# Side-chain swaps in a minibinder for lumazine synthase

The target was 6,7-dimethyl-8-ribityllumazine synthase from Planctomycetota.

Target sequence: MPNLIEPATEVAKNARYAVVVAEWNRDDITQPLADGAVATLTGAGVPDDQIDVVWVPGAWEIPVVVQRLADTCRYGAIITLGAVIKGQTAHDHWINHGVTDALMRIATEHSLPVLFGVLMVDSREHAVARAGGAKGNKGAECAEAALRMVAILKSLPTS

Starting binder sequence: GRSSWVALYTRDDEDGDWDLLIVVMFAADSDDDAERAADALYDLLVALGERNGDDFEVERSIS

Predicted structure:
Amino acid sequence: MPNLIEPATEVAKNARYAVVVAEWNRDDITQPLADGAVATLTGAGVPDDQIDVVWVPGAWEIPVVVQRLADTCRYGAIITLGAVIKGQTAHDHWINHGVTDALMRIATEHSLPVLFGVLMVDSREHAVARAGGAKGNKGAECAEAALRMVAILKSLPTS
Amino acid sequence: GRSSWVALYTRDDEDGDWDLLIVVMFAADSDDDAERAADALYDLLVALGERNGDDFEVERSIS
Repeated sequence: MPNLIEPATEVAKNARYAVVVAEWNRDDITQPLADGAVATLTGAGVPDDQIDVVWVPGAWEIPVVVQRLADTCRYGAIITLGAVIKGQTAHDHWINHGVTDALMRIATEHSLPVLFGVLMVDSREHAVARAGGAKGNKGAECAEAALRMVAILKSLPTS
Repeated sequence: GRSSWVALYTRDDEDGDWDLLIVVMFAADSDDDAERAADALYDLLVALGERNGDDFEVERSIS
């Protein structure tokens, strides 16, 4: 039988979390995403003073901030949030590639979970639907995954 | 460490393009640990995909 790793959920609420969120498309998209993430963390019992929210201009600025936060060694996980509406800029495909490559390097270097929750959608309406609308809140879902990942990693055998 | 990720994709309808929604990026000390963590994350992301009611797919990689 395979080994089932049961997450240590009480450990997850004792960790520190960062939410790095892009101001591009803030009012109706990334603000609700950040609100959803924070509400999910606090609803799981993470104290307010263990949640750092860092606003950056756009998705391009996420990796340098994540690197700086990761270097502090204070966080159990880092959540990144944003919204890029396809065709809004000539760089929309580039942004995903460059940002995810950089974030993967940071996660590996620090053994630190990094969650990529930058929406890449066809329209503003599609983004709003996933930022607290009819399709849920992807910021909240990233926070659920962050809590789960902190609990999972703490439950793994240490070498 | 072994770099790893698990990703959730969705689409609005059966004829639409897949959108990447969430990637969980992590590393573990060994292949066995990475596999166990990826299995648990996979199950979580499947549950999240099912909650939305859209078509979804979960993909994973351990390298």

All structures and binding effects described here were predicted by computation, not measured in experiments.

## Trial 1: Phe26 to Arg

Swapping Phe26 to Arg in the binder's second strand was predicted to diminish binding greatly. The phenyl ring had rested against target Met149, whereas the variant could not be placed reliably on the target. A charged group was probably hard to accommodate beside this nonpolar patch. The starting design remained the current lead.

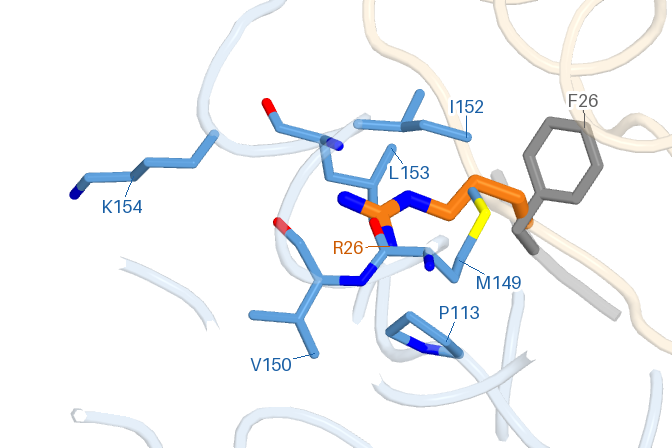
Phe26 to Arg overlaid on the earlier pose, with the old side chain gray, the new one orange, and target residues, including Pro113, Met149 and Leu153, blue. In every panel, a dashed line is a polar contact in that particular model; the discussion ignores those that don't recur across predictions.

## Trial 2: Val23 to Leu and Phe26 to Pro

With Val23 changed to Leu and Phe26 to Pro, both in the second strand, the binder ranked far lower than the current lead. Val23 had lain against target Phe116 and hydrogen-bonded to it backbone to backbone, while Phe26 had met target Met149. No dependable binding arrangement emerged for the variant. Proline lacks a backbone NH and may have distorted the strand, although the leucine could also have contributed.

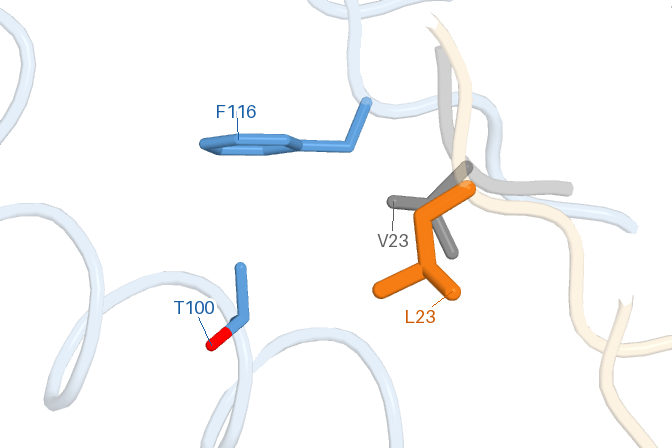
Val23 to Leu overlaid on the earlier pose, beside target Thr100 and Phe116.

## Trial 3: Ile22 to Met

Replacing Ile22 with Met in the second strand was expected to enhance affinity substantially. Both side chains contacted target Glu141 and Cys142, and the differences appeared nearby. Binder Leu20 gained a backbone hydrogen bond with target Met120, and binder Asp19 and Leu21 reached target Val121 and Arg130, respectively, while binder Asp12 lost its salt bridge to that arginine. Flexible, unbranched methionine may have let the strand settle more closely along the target. This variant became the current lead.

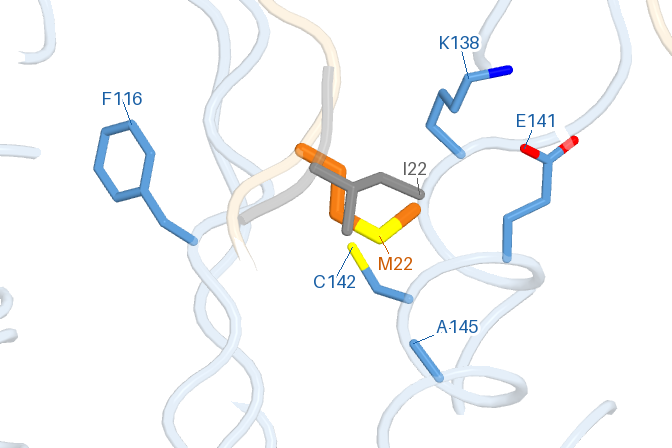
Ile22 to Met among target Phe116, Lys138, Glu141, Cys142 and Ala145.

## Trial 4: Tyr9 to Lys and Ala37 to Leu

The calculation strongly disfavored Tyr9 to Lys in the binder's first strand combined with Ala37 to Leu in its helix. Tyr9 had leaned on target Trp94 and hydrogen-bonded to it, and Ala37 had only grazed target Ile152. The variant had no trustworthy placement. Loss of the aromatic contact or crowding by the larger leucine could have been responsible.

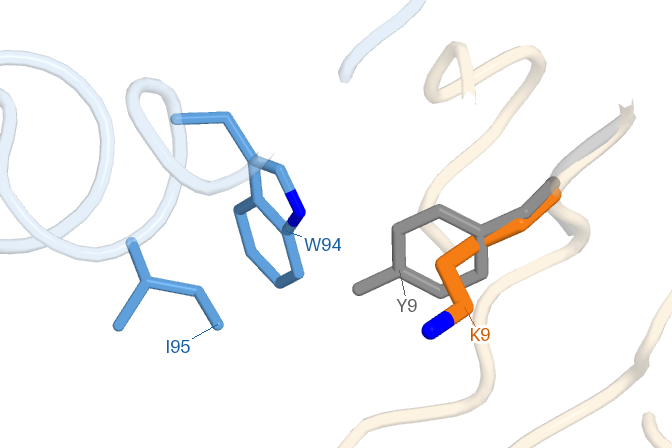
Tyr9 to Lys overlaid on the earlier pose, near target Trp94 and Ile95.

## Trial 5: Ser4 to Gly and Leu41 to Ala

Predicted binding was stronger after Ser4 to Gly in the first strand and Leu41 to Ala in the helix. Binder position 4 skimmed target Met104 both before and after, while Ala41 kept only a trace of the leucine's contact with target Met149. Elsewhere, binder Ser3 and Asn52 gained hydrogen bonds to target Thr108 and Glu141, respectively, and binder Asp54 stopped pressing against target Lys135. The smaller residues may have allowed a useful shift, but neither could be credited alone. Both entered the current lead.

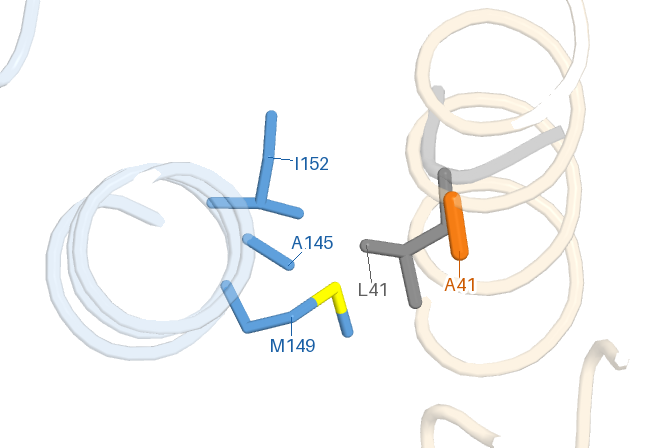
Leu41 to Ala beside target Ala145, Met149 and Ile152.

## Trial 6: Val23 to Phe

Val23 to Phe was expected to reduce affinity sharply. The binder's valine had paired through its backbone with target Phe116 and sat against that residue, but the variant yielded no convincing complex. Paired backbones leave a side chain limited room to move, so the ring was probably too bulky, a reading consistent with the leucine-containing variant in trial 2.

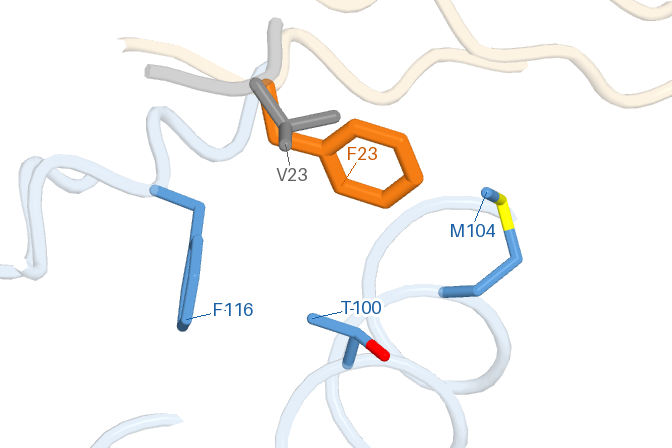
Val23 to Phe near target Thr100, Met104 and Phe116.

## Trial 7: Tyr9 to Lys and Ala37 to Leu

Tyr9 to Lys and Ala37 to Leu, now made in a binder carrying Gly4 and Ala41, ranked higher than the current lead. Here neither Tyr9 nor Lys9 held a lasting target contact. Leu37 nestled against target Met149, Ile152 and Leu153, a hydrophobic patch that alanine had only brushed. Both swaps were carried forward.

The contrast with trial 4 showed how much the surrounding sequence mattered. Trimming binder Leu41, one helical turn away, may have made room for Leu37, and Tyr9 no longer had a steady contact with target Trp94 to lose.

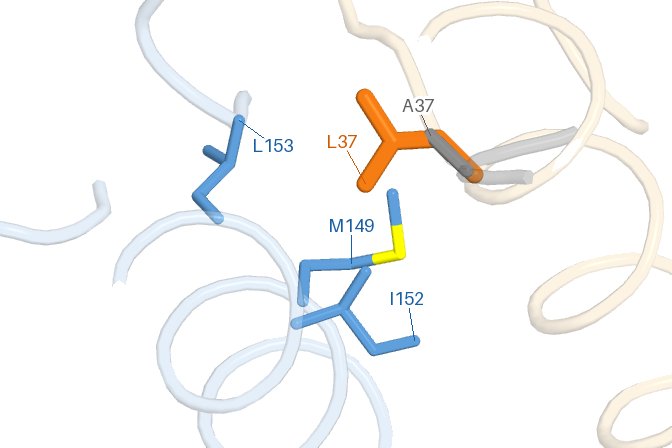
Ala37 to Leu with target Met149, Ile152 and Leu153.

## Trial 8: Met25 to Ser

Changing Met25 to Ser in the second strand left predicted binding far weaker. Methionine had fitted among target Thr100, Leu103, Met104, Val114 and Phe116, while serine retained only the backbone hydrogen bond to Val114. Binder Gly53 also lost its hydrogen bond to target Lys135. The short, polar side chain presumably left a largely hydrophobic pocket empty.

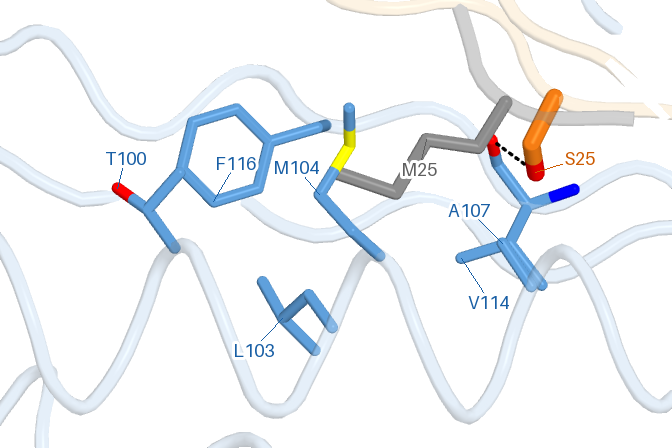
Met25 to Ser among target Thr100, Leu103, Met104, Val114 and Phe116.

## Trial 9: Leu37 to Glu

Leu37 to Glu in the helix was heavily disfavored by the calculation. Glutamate still met target Met149 and reached Leu156, but gave up the leucine's contacts with target Ile152 and Leu153. The bond from binder Gly53 to target Lys135 also disappeared. A carboxylate on this oily surface would likely shed water without finding a compensating partner.

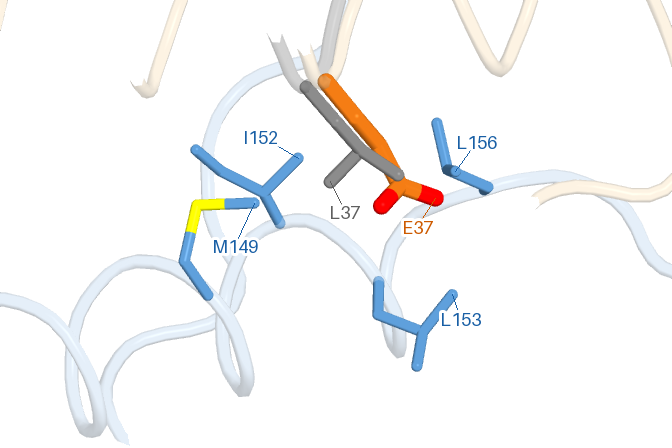
Leu37 to Glu near target Met149, Ile152, Leu153 and Leu156.

## Trial 10: Leu8 to Gln and Arg51 to Asn

Predicted binding was essentially unchanged by Leu8 to Gln in the first strand together with Arg51 to Asn in the helix. Gln8 hydrogen-bonded to target Lys138, which leucine had scarcely reached, while Asn51 gave up the arginine's salt bridge with target Glu144. The gain and loss may have cancelled, or both may have mattered little. Neither swap was kept.

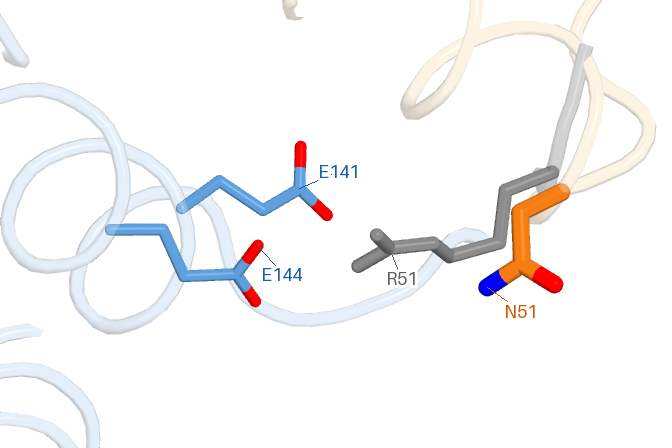
Arg51 to Asn near target Glu141 and Glu144.

## Trial 11: Val24 to Ala and Phe26 to Leu

The second-strand pair Val24 to Ala and Phe26 to Leu ranked much lower than the current lead. Val24 had touched target Leu115 and Met149, but alanine reached only the latter, and Leu26 lost the ring's contact with that methionine. Binder Asn52 and Gly53 also lost hydrogen bonds to target Lys135. Thinner hydrophobic packing was a plausible cause, though this trial alone could not separate the swaps.

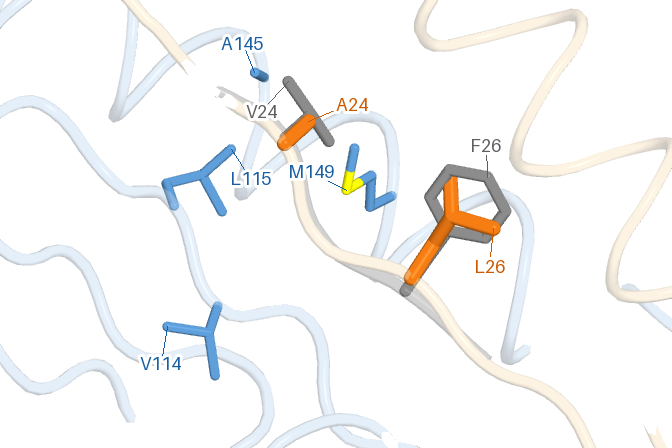
Val24 to Ala and Phe26 to Leu with target Val114, Leu115, Ala145 and Met149.

## Trial 12: Phe26 to Leu

On its own, Phe26 to Leu ranked about level with the current lead and was not adopted. Target Met149 lost contact with binder positions 26 and 37 but picked up binder Ala41. Binder Ala27 left target Thr108, and binder Asp19 came against target His126. The ring thus appeared dispensable, pointing to Val24 to Ala, alone or in combination, as the liability in trial 11.

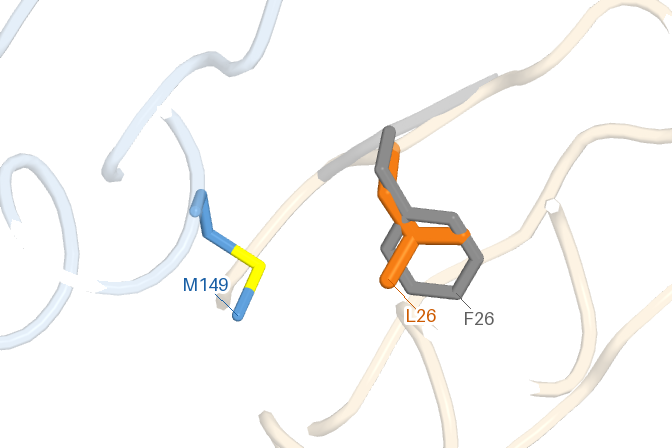
Phe26 to Leu beside target Met149.

## Trial 13: Leu20 to Val and Met25 to Tyr

Together, Leu20 to Val and Met25 to Tyr in the second strand were predicted to diminish binding severely. Val20 preserved the leucine's backbone bond and contact with target Met120. Tyr25 kept the backbone bond to target Val114 but no longer fitted against that residue or target Thr100. Binder Ala41 gained contact with target Met149, and binder Gly53 lost its bond to target Lys135. A rigid ring may have suited the pocket poorly, though its effect was not isolated.

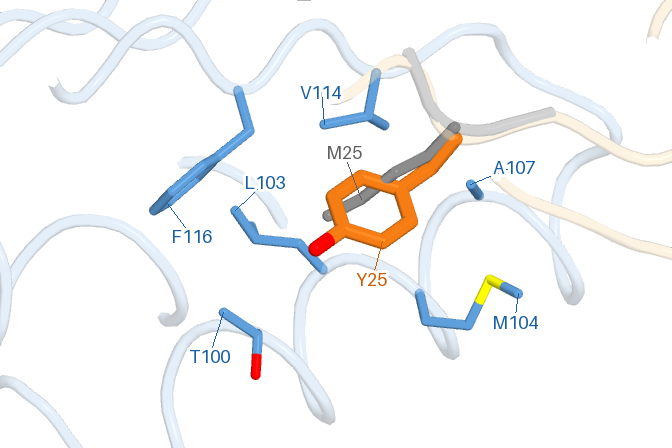
Met25 to Tyr among target Thr100, Leu103, Met104, Val114 and Phe116.

## Trial 14: Ala27 to Met and Leu44 to Ile

Ala27 to Met in the second strand, paired with Leu44 to Ile in the helix, was expected to reduce affinity. Met27 kept contact with target Thr108 and added Ser111, while Ile44 met target Ala145 and Arg148 as leucine had. Binder Asp19 also settled against target His126. These contacts did not explain the decline, although isoleucine's weaker preference for helices might have played a part.

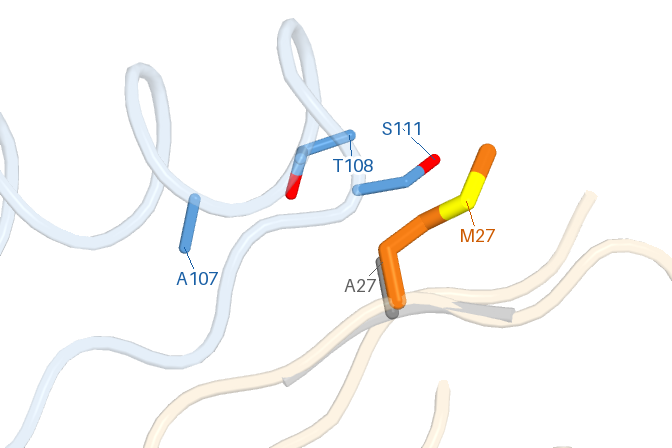
Ala27 to Met near target Ala107, Thr108 and Ser111.

## Trial 15: Asp17 to Glu

The calculation was largely indifferent to Asp17 to Glu in a binder loop. Either residue placed a negative charge near target Asp122, so lengthening the side chain probably left any repulsion in place. The current lead kept Asp17.

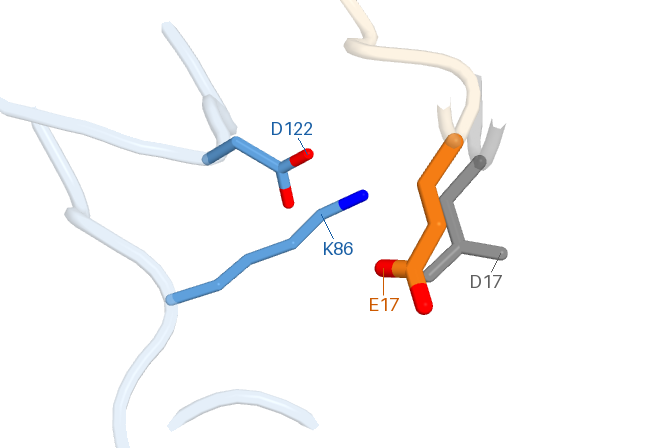
Asp17 to Glu near target Lys86 and Asp122.

## Trial 16: Met25 to Glu and Phe26 to Ile

Much weaker binding was predicted for Met25 to Glu with Phe26 to Ile. Glu25 held the backbone bond to target Val114 but lost target Thr100 and Phe116, and Ile26 made only glancing contact with target Met149, which binder Ala41 now met. Binder Trp5 and Asn52 disengaged from target Met104 and Lys135, respectively. Charge in the hydrophobic pocket seemed the likelier cause, although a contribution from isoleucine could not be excluded.

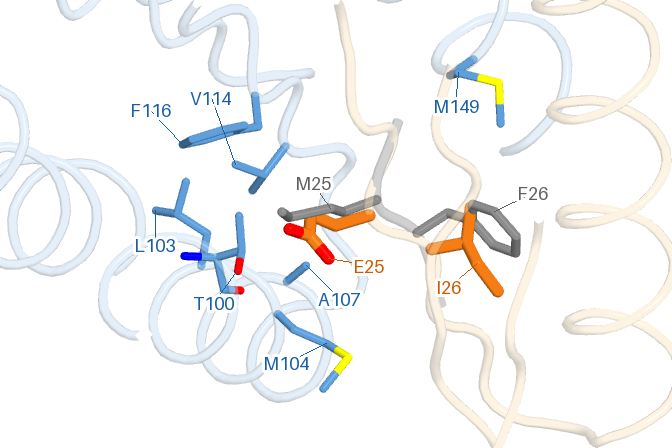
Met25 to Glu and Phe26 to Ile with target Thr100, Leu103, Met104, Val114, Phe116 and Met149.

## Trial 17: Leu20 to Phe and Met25 to Leu

The variant combining Leu20 to Phe and Met25 to Leu ranked lower than the current lead. Phe20 maintained the interactions with target Met120. Leu25 stayed against target Leu103, Met104 and Val114 and kept its backbone bond, but missed Thr100 and Phe116. Binder Gly53 also lost its bond to target Lys135. Leucine appeared to offer suitable chemistry without methionine's reach, though the swap at position 20 may have shared the cost.

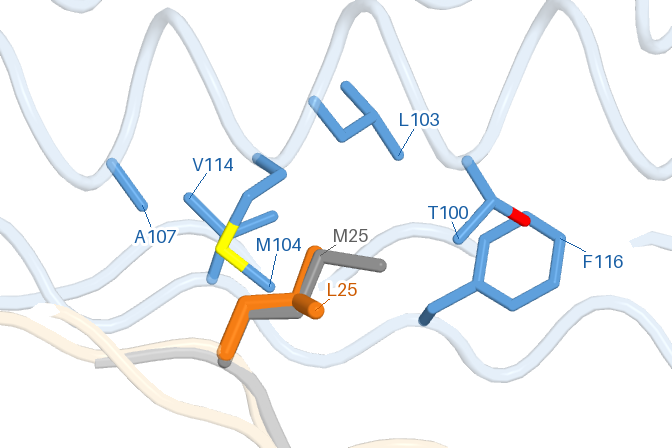
Met25 to Leu among target Thr100, Leu103, Met104, Val114 and Phe116.

## The final design

The best design overall came from trial 7 and ranked far higher than the start, with a confidently predicted interface. It carried Ser4 to Gly, Tyr9 to Lys, Ile22 to Met, Ala37 to Leu and Leu41 to Ala.

Final binder sequence: GRSGWVALKTRDDEDGDWDLLMVVMFAADSDDDAERLADAAYDLLVALGERNGDDFEVERSIS

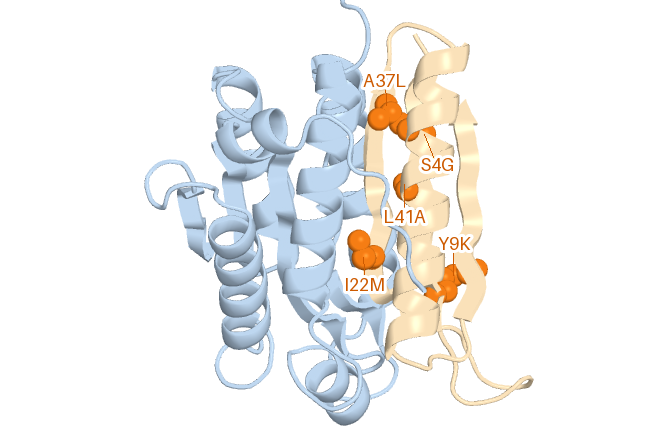
The whole final complex, with the target pale blue, the binder pale orange and side chains that differ from the start as orange spheres.

## What the predictions favored for this target

The predictions favored a binder strand whose positions 20, 23 and 25 paired through the backbone with target Met120, Phe116 and Val114. Along it, they preferred nonpolar side chains of particular shapes: flexible methionine at 22, compact valine at 23, valine over alanine at 24, and methionine at 25, the only residue tried there that reached target Thr100. Binder position 26 accepted either Phe or Leu.

On the binder helix, the favored arrangement set Leu37 against target Met149, Ile152 and Leu153, with a small Ala41 nearby, although each arrived alongside another swap. Polar contacts lined the edge, including those from binder positions 52 to 54 to target Lys135.

The changes to avoid, according to the calculation, were charged residues at binder positions 25, 26 and 37, extra bulk at 23, a small polar residue at 25, and probably proline within the pairing strand.